# Substitutions in a minibinder for a Christensenella transcriptional regulator

The target is a Christensenella transcriptional regulator, or possibly one domain of it: MQTKYKIDRDTRTLILKYIRKYDEYRKWYECERDRILYPSPKQADGMPGSGKLSDPTLSSAERLEFLEKEHKSRVIRAIDQARHMIGTDIDQTLEQEETLRRCIWLSCLNAREYPFEAFDGLIFVSRRQFYRYKNQFMNDIKYLLGL

The starting design is an 84-residue minibinder: ESERLLALAREELADIEANTAQYEAAHAAGEISDADFEELLGLMARLGEAAEAGDPGIRELVRRVFRLWRRIFYERDDDEDDDD

In silico complex, binder last:
């Protein structure tokens, strides 16, 4: 019988790696989206590239469709939704939810520098609840990515 | 405050829609029940309407969508407690 939020060690390590790469993937996504939406005529006509994103015969709509299917794009979307799902079962103000979300994020980026105790007085959850929500966040990413 | 909640809800809905769309094949293959998937899409539509109308109950709709989403995509019947 599987516990609800148990994640094996290798899967947890991979999820943490994606979290730490999120900003890099976001910058990549925004650059690729901008290239599709605001191409120069020379780039659109003559630059061969890799994959379907760079195919000069594709429409902008087709390129956007392929961009959304990229692995990095899927990781971004999984993390985006999972971050919004943090602590939504708690009756808190929006500011308290945003603070908890930020604290969980920081703890995923660097657990040594940001244990629960680093946030004393900033969040209204117990230590047990904090690590439950941190684990739930990673489990949400697991299922959103089909890992 | 109300404008922030509406902006956040619109952002949350867009994320939910994008992620849910990638599970359409799983739904078609029978891995997600028609009733559950239809309920999720219905709540998402209600959330979109609430966001457009500026409905003050929008935060509760977001919570319902997220709870249903987790139930559909996790195979947990109940994790409220272990009874111990």
């Amino acid at each position: 019988m599987q516990t609800k939020y148990k994640i094996d060690r290798d899967t947890r390590t991979l999820i943490l790696k994606y979290i730490r790469k999120y900003d890099e993937y976001r910058k990549w996504y925004e650059c690729e989206r901008d290239r599709i939406l605001y191409p120069s005529p020379k780039q659109a006509d003559g630059m061969p590239g890799s994959g379907k994103l760079s195919d000069p015969t594709l429409s902008s709509a087709e390129r956007l469709e392929f961009l959304e299917k990229e692995h990095k794009s899927r990781v971004i979307r999984a993390i985006d939704q999972a971050r919004h799902m943090i602590g939504t079962d708690i009756d808190q103000t929006l500011e308290q939810e945003e603070t908890l979300r930020r604290c969980i994020w920081l703890s995923c980026l660097n657990a040594r520098e940001y244990p629960f105790e680093a946030f004393d007085g900033l969040i209204f959850v117990s230590r047990r609840q904090f690590y439950r929500y941190k684990n739930q966040f990673m489990n949400d990413i697991k299922y959103l990515l089909g890992l | 405050e109300s404008e922030r909640l509406l902006a956040l809800a619109r952002e949350e809905l867009a994320d939910i829609e994008a992620n849910t769309a990638q599970y359409e094949a799983a739904h078609a293959a029978g891995e997600i029940s028609d009733a559950d998937f239809e309920e999720l899409l219905g709540l998402m539509a209600r959330l979109g309407e609430a966001a457009e109308a500026g409905d003050p109950g929008i935060r509760e709709l977001v919570r319902r969508v997220f709870r249903l989403w987790r139930r559909i995509f996790y195979e947990r019947d109940d994790d409220e407690d272990d009874d111990d």

The site is mostly helical. Binder helix 1 lies along target R77, Q81, H84 and L94, while helix 3 covers target M85, Y143 and L144 and forms salt bridges to target E97 and D140. All structures and effects on binding here are a model's predictions, not measurements. Each variant is built from and compared with the incumbent, the best design so far.

1. Which way does binding move with Q22->W/Y74->F? Result: Predicted binding deteriorates sharply. Binder Y74 rests against target Y143 and hydrogen-bonds to target D140, whereas binder Q22 only grazes the site. The variant cannot be placed reliably. Losing the tyrosine hydroxyl or adding tryptophan's bulk could be responsible.

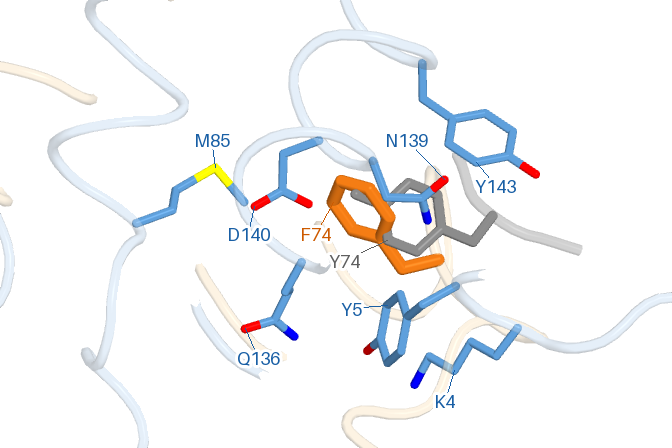
Y74->F on the incumbent's pose near target D140 and Y143, with the old side chain gray, the new one orange and target residues blue. These views use one predicted model apiece and draw its polar contacts as dashes; some don't hold up in repeat predictions, and the text doesn't count them.

2. Is D15->K/N19->Q a stronger or weaker binder than the incumbent? Result: Predicted to be weaker, with an uncertain pose. Lysine should relieve the repulsion between binder D15 and target D80. However, binder N19 hydrogen-bonds to target Q81 and the target R77 backbone, a geometry that the longer glutamine may not reproduce.

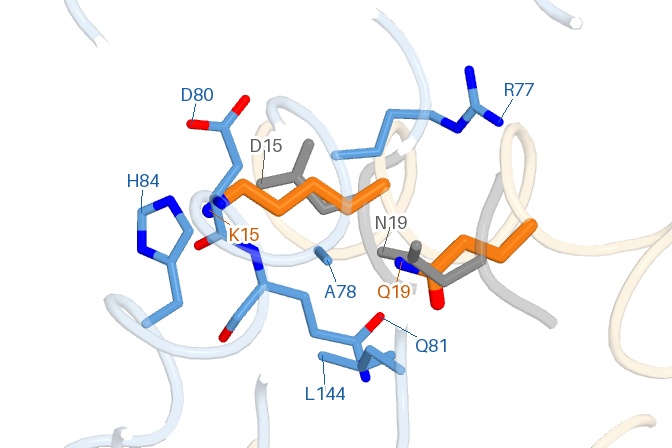
D15->K/N19->Q on the incumbent's pose, near target R77, D80 and Q81.

3. Would D15->N/R70->Q compromise the binder's hold? Result: Yes, severely, in the model. Binder R70 forms a salt bridge with target D140 and hydrogen-bonds to the target M85 backbone. Glutamine is shorter and uncharged, which may explain why no dependable pose emerges, although both substitutions could contribute.

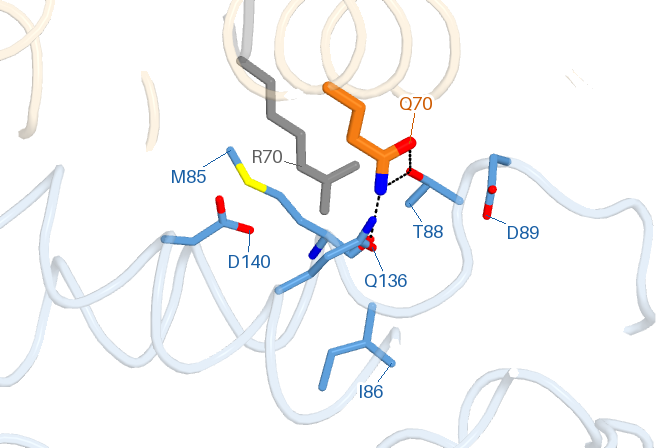
R70->Q beside target M85, Q136 and D140.

4. Tighter or looser after D15->R/R63->Q? Result: Much looser, as computed. Binder R63 touches target T88, hydrogen-bonds to the target I90 backbone and pairs with target E97. Glutamine gives up that charge, while arginine at binder position 15 may crowd the target helix. With the pose unresolved, neither explanation can be checked.

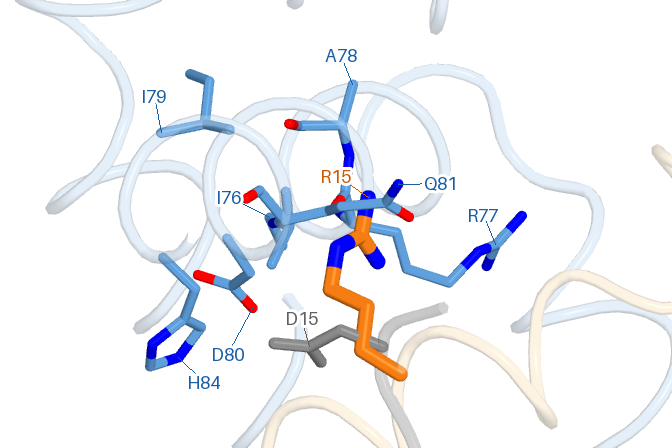
D15->R on the incumbent's pose, near target D80, Q81 and H84.

5. Does L8->M/N19->Q make the binder stick better? Result: No, predicted binding is worse. Binder M8 keeps leucine's contact with target L94 and adds target E98. Binder Q19, however, loses asparagine's hydrogen bonds and only skims target R77, Q81 and L144, suggesting that side-chain length matters here.

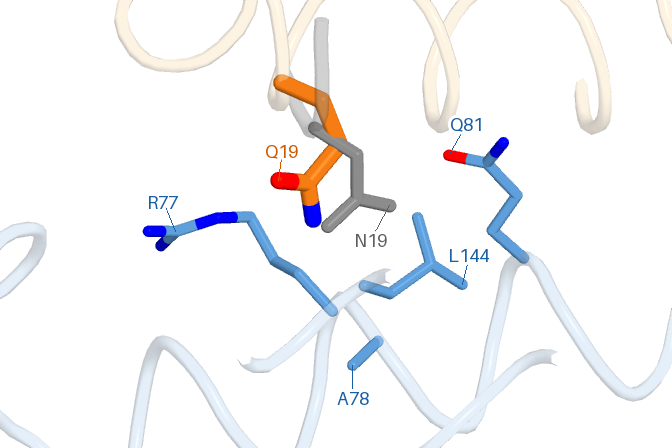
N19->Q beside target R77, Q81 and L144.

6. In which direction does R4->A/N19->E shift binding? Result: Steeply downward in the prediction, with no reliable placement. Alanine cannot keep binder R4's salt bridge to target E98. Glutamate also replaces binder N19 with a longer, charged side chain that cannot donate a hydrogen bond to the target R77 backbone. Either loss could matter.

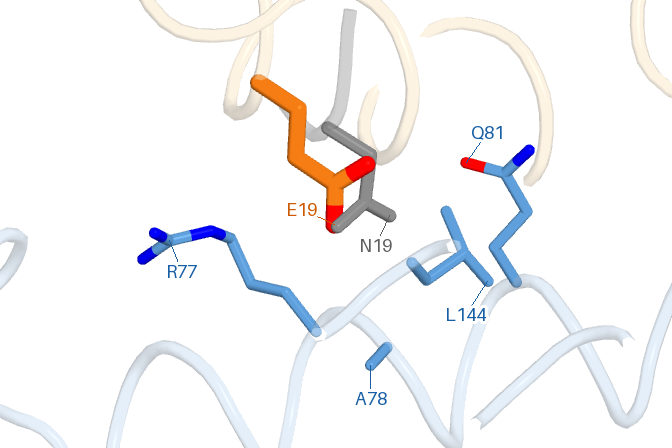
N19->E on the incumbent's pose, near target R77 and Q81.

7. Is Q22->V/R63->H stronger or weaker? Result: Stronger in the model, and it becomes the incumbent. Binder V22 settles against target L144, which glutamine hardly reached. Binder H63 stays against target T88 but loses arginine's bonds to target I90 and E97, and binder L8 leaves target L94. The new hydrophobic contact plausibly outweighs these losses, though the substitutions are not tested separately.

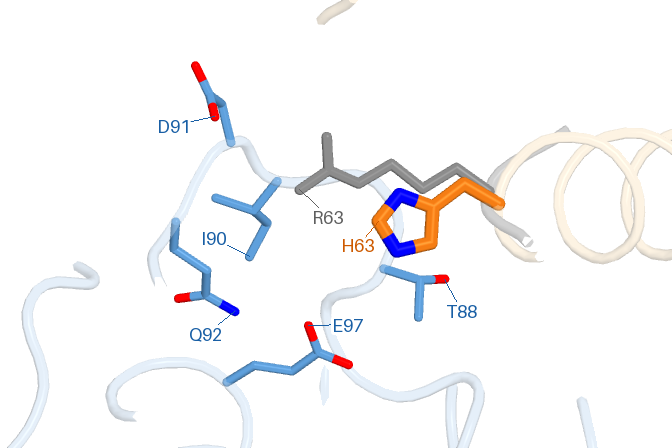
R63->H beside target T88, I90 and E97.

8. Is L5->I/Y74->K likely to compromise the hold? Result: Yes, a weaker hold is expected. The binder adopts a different pose, in which its I5 lacks leucine's contact with target L94. Binder K74 merely brushes target R112, whereas tyrosine lay against target Y5, N139 and Y143 and hydrogen-bonded to target Q136 and D140. A flexible amine seems a poor replacement for that ring and hydroxyl.

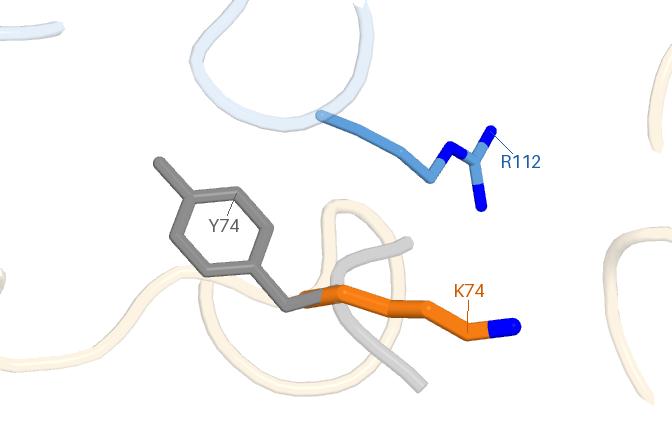
Y74->K near target R112, with the old binder laid onto the new pose.

9. Tighter or looser after E12->K/F73->W? Result: Predicted to be tighter, so both are carried forward. Binder K12 still touches target H84 and turns a repulsion with target E97 into a salt bridge, although it sits near the positive target R101. Binder W73 offers a larger ring to the same partner, target Y143. Binder I16 also gains contact with target Q81, and binder R59 bonds to the target Q92 backbone. The charge reversal is a plausible but unisolated cause.

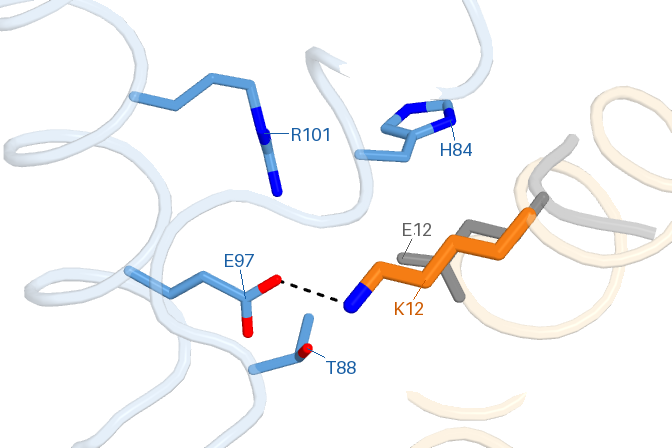
E12->K beside target H84, E97 and R101.

10. Does R70->Y/Y74->D help the binder stick? Result: No, computed binding is far worse and the pose is uncertain. Binder R70 and Y74 both engage target D140. Removing the positive partner and adding a carboxylate nearby probably turns attraction into repulsion.

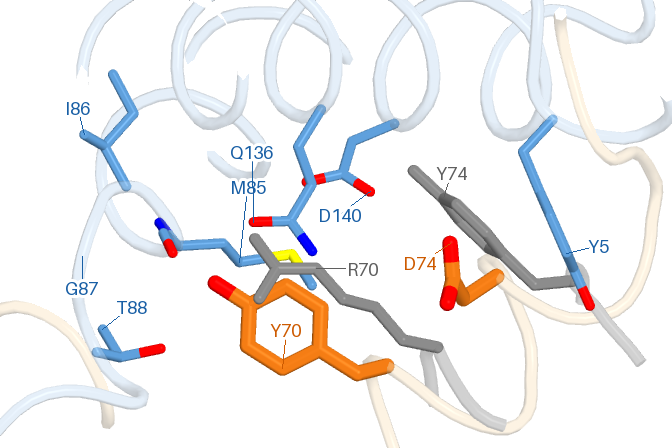
R70->Y/Y74->D on the incumbent's pose, near target M85, Q136 and D140.

11. How does binding change with K12->Y/W69->N? Result: It is predicted to deteriorate greatly, leaving no trustworthy pose. Binder W69 spans target M85, D140, Y143 and L144, a largely hydrophobic surface that a small amide would cover poorly. Tyrosine also forfeits binder K12's salt bridge to target E97.

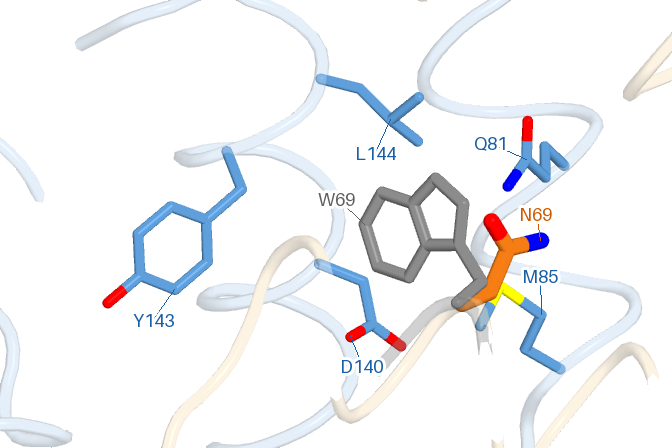
W69->N on the incumbent's pose, near target M85, Y143 and L144.

12. Does Y74->D/D77->Y give a stronger or weaker binder? Result: A weaker one, as modelled. Binder D74 keeps only a faint contact with target Y5, and binder Y77 trades aspartate's hydrogen bond to target Y143 for contact with target Q136. As the pose shifts, binder R70 gains a bond to target Q136, but binder I16 and W69 lose target Q81 and D140, respectively. The added tyrosine apparently cannot replace the one removed.

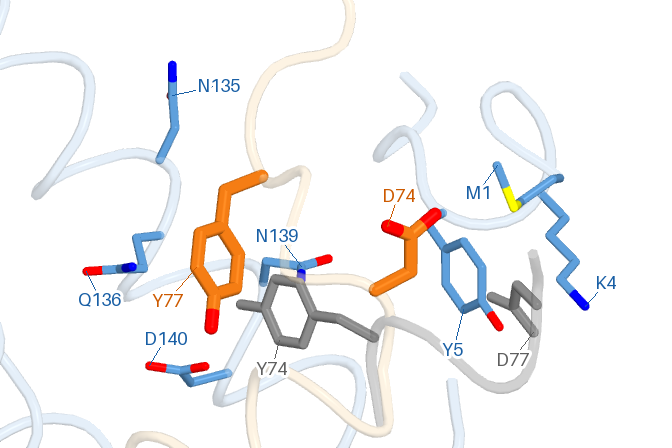
Y74->D/D77->Y beside target Y5, Q136 and D140.

13. Would L5->W/D15->Q compromise the hold? Result: Yes, the predicted loss is large. Binder L5 touches target L94, and binder D15, despite lying near target D80, hydrogen-bonds to target H84. Both replacements are larger and may crowd helix 1 away from the target, but there is no reliable pose to show this.

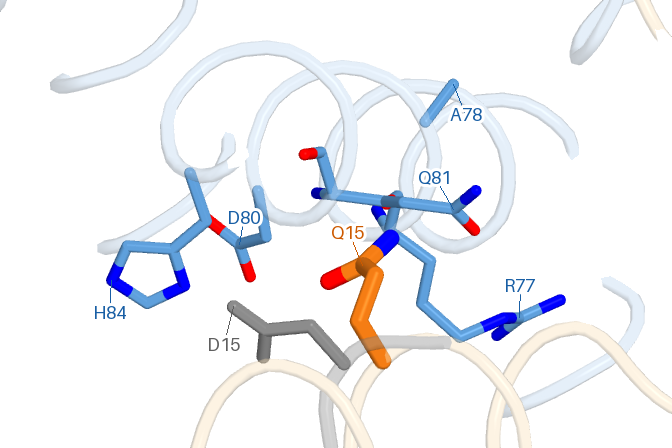
D15->Q on the incumbent's pose, near target D80, Q81 and H84.

14. Tighter or looser after D15->A/E52->D? Result: Tighter in the prediction, making this the incumbent. Binder A15 gives up aspartate's packing and hydrogen bond but removes the negative charge beside target D80. Binder K12 gains a bond to the target H84 backbone. Binder position 52 has no steady target contact before or after, so charge relief without added bulk is the likelier explanation.

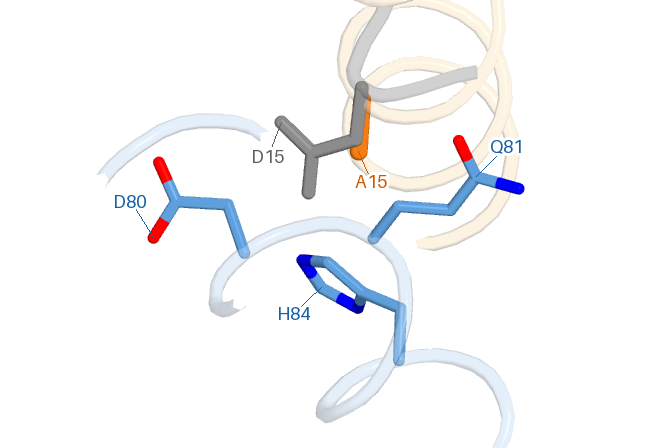
D15->A beside target D80, Q81 and H84.

15. Does the binder stick better with L5->Y/W69->Y? Result: No, modelled binding is much worse. Binder Y5 keeps the contact with target L94, and binder L8 regains it. Binder Y69 still reaches target M85 and L144 but misses target D140 and Y143, and binder D77 stops packing against target Y143. Tryptophan's breadth may be what this patch needs, although bulk at binder position 5 could also contribute.

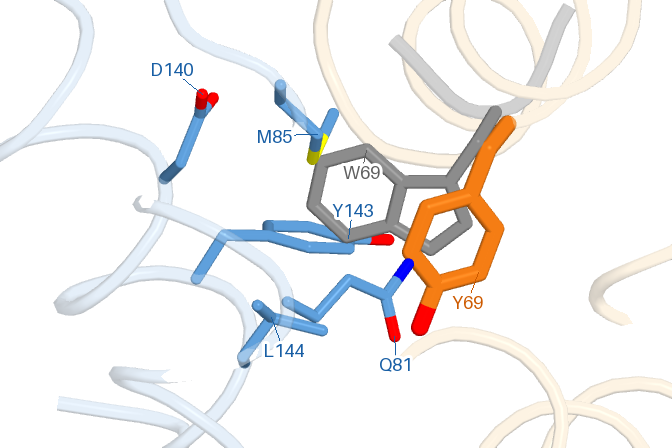
W69->Y beside target M85, D140, Y143 and L144.

16. Which way, if any, does R71->K/D78->E move binding? Result: No clear change is predicted, and the incumbent stays. Both substitutions preserve charge. Neither residue at binder position 71 steadily touches the target, and binder position 78 loses only a glancing contact with target K4.

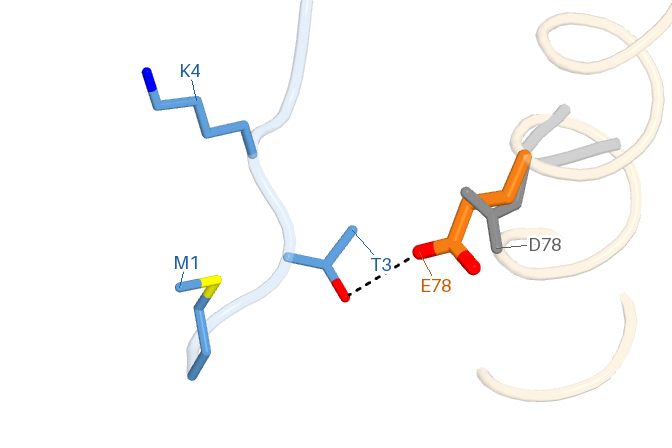
D78->E near target M1, T3 and K4.

17. Is A18->G/Y74->K stronger or weaker than the incumbent? Result: Far weaker, as computed. Binder G18 keeps its backbone hydrogen bond to target R77 but loses alanine's packing there. Binder K74 retains none of tyrosine's contacts, including the bonds to target N139 and D140. The pose shifts and brings binder V22 back against target L144. The missing tyrosine probably matters, and glycine may also destabilize the helix.

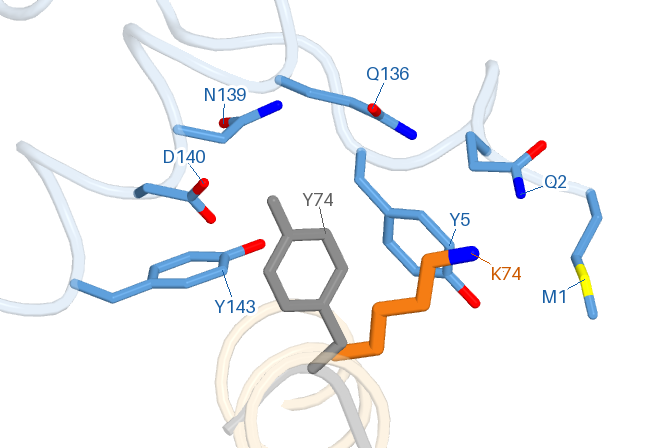
Y74->K near target Y5, N139, D140 and Y143.

18. Would R4->Q/D78->E compromise the hold? Result: Unlikely; the predicted hold is about the same, and the incumbent stays. Binder Q4 loses the salt bridge to target E98 and only grazes target L94, while binder E78 makes no steady contact. That salt bridge therefore appears dispensable.

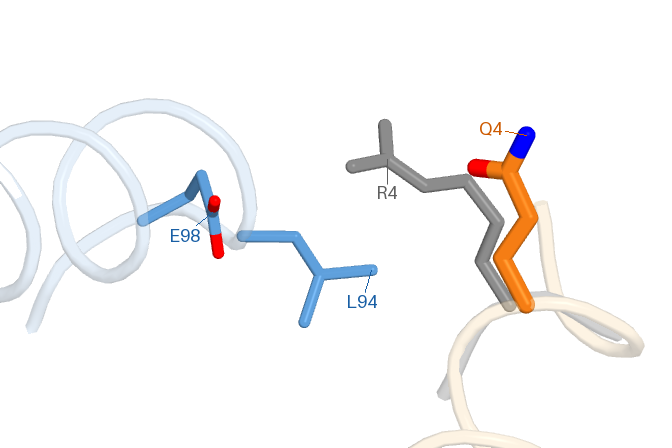
R4->Q beside target L94 and E98.

The best design carries E12->K/D15->A/Q22->V/E52->D/R63->H/F73->W. It has a confidently modelled interface and is predicted to bind far better than the start.

Final sequence: ESERLLALAREKLAAIEANTAVYEAAHAAGEISDADFEELLGLMARLGEAADAGDPGIRELVHRVFRLWRRIWYERDDDEDDDD

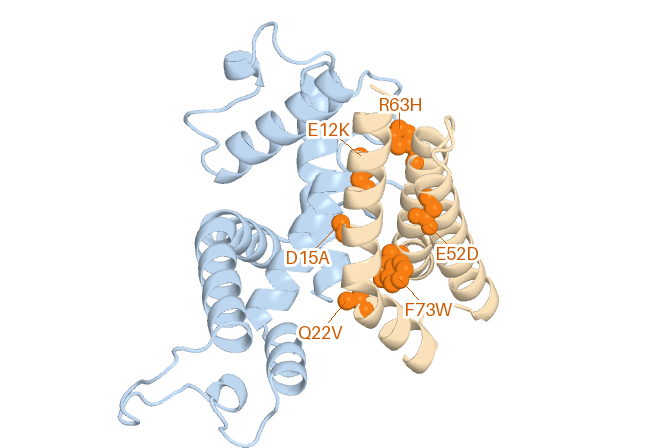
The final complex, with the target pale blue, the binder pale orange and side chains that differ from the start as orange spheres.

What does this target want from a binder? Because substitutions come in pairs, individual roles are inferred. On binder helix 3, the predictions favor a broad aromatic W69 over target M85, Y143 and L144, a positive R70 against target D140, and Y74 with both its ring and its hydroxyl. Binder F66, never varied, covers target H84, M85 and T88, while binder H63 and W73 fit against target T88 and Y143, respectively.

On binder helix 1, they favor the short amide N19 for bonding to target R77 and Q81, a positive residue at 12 near target E97, a small neutral one at 15 beside target D80, and a compact hydrophobic one at 22. Binder positions 4, 71 and 78 tolerate the polar replacements tried. The predictions argue against replacing binder R70 or Y74, shrinking W69, lengthening N19 or putting a long side chain at position 15.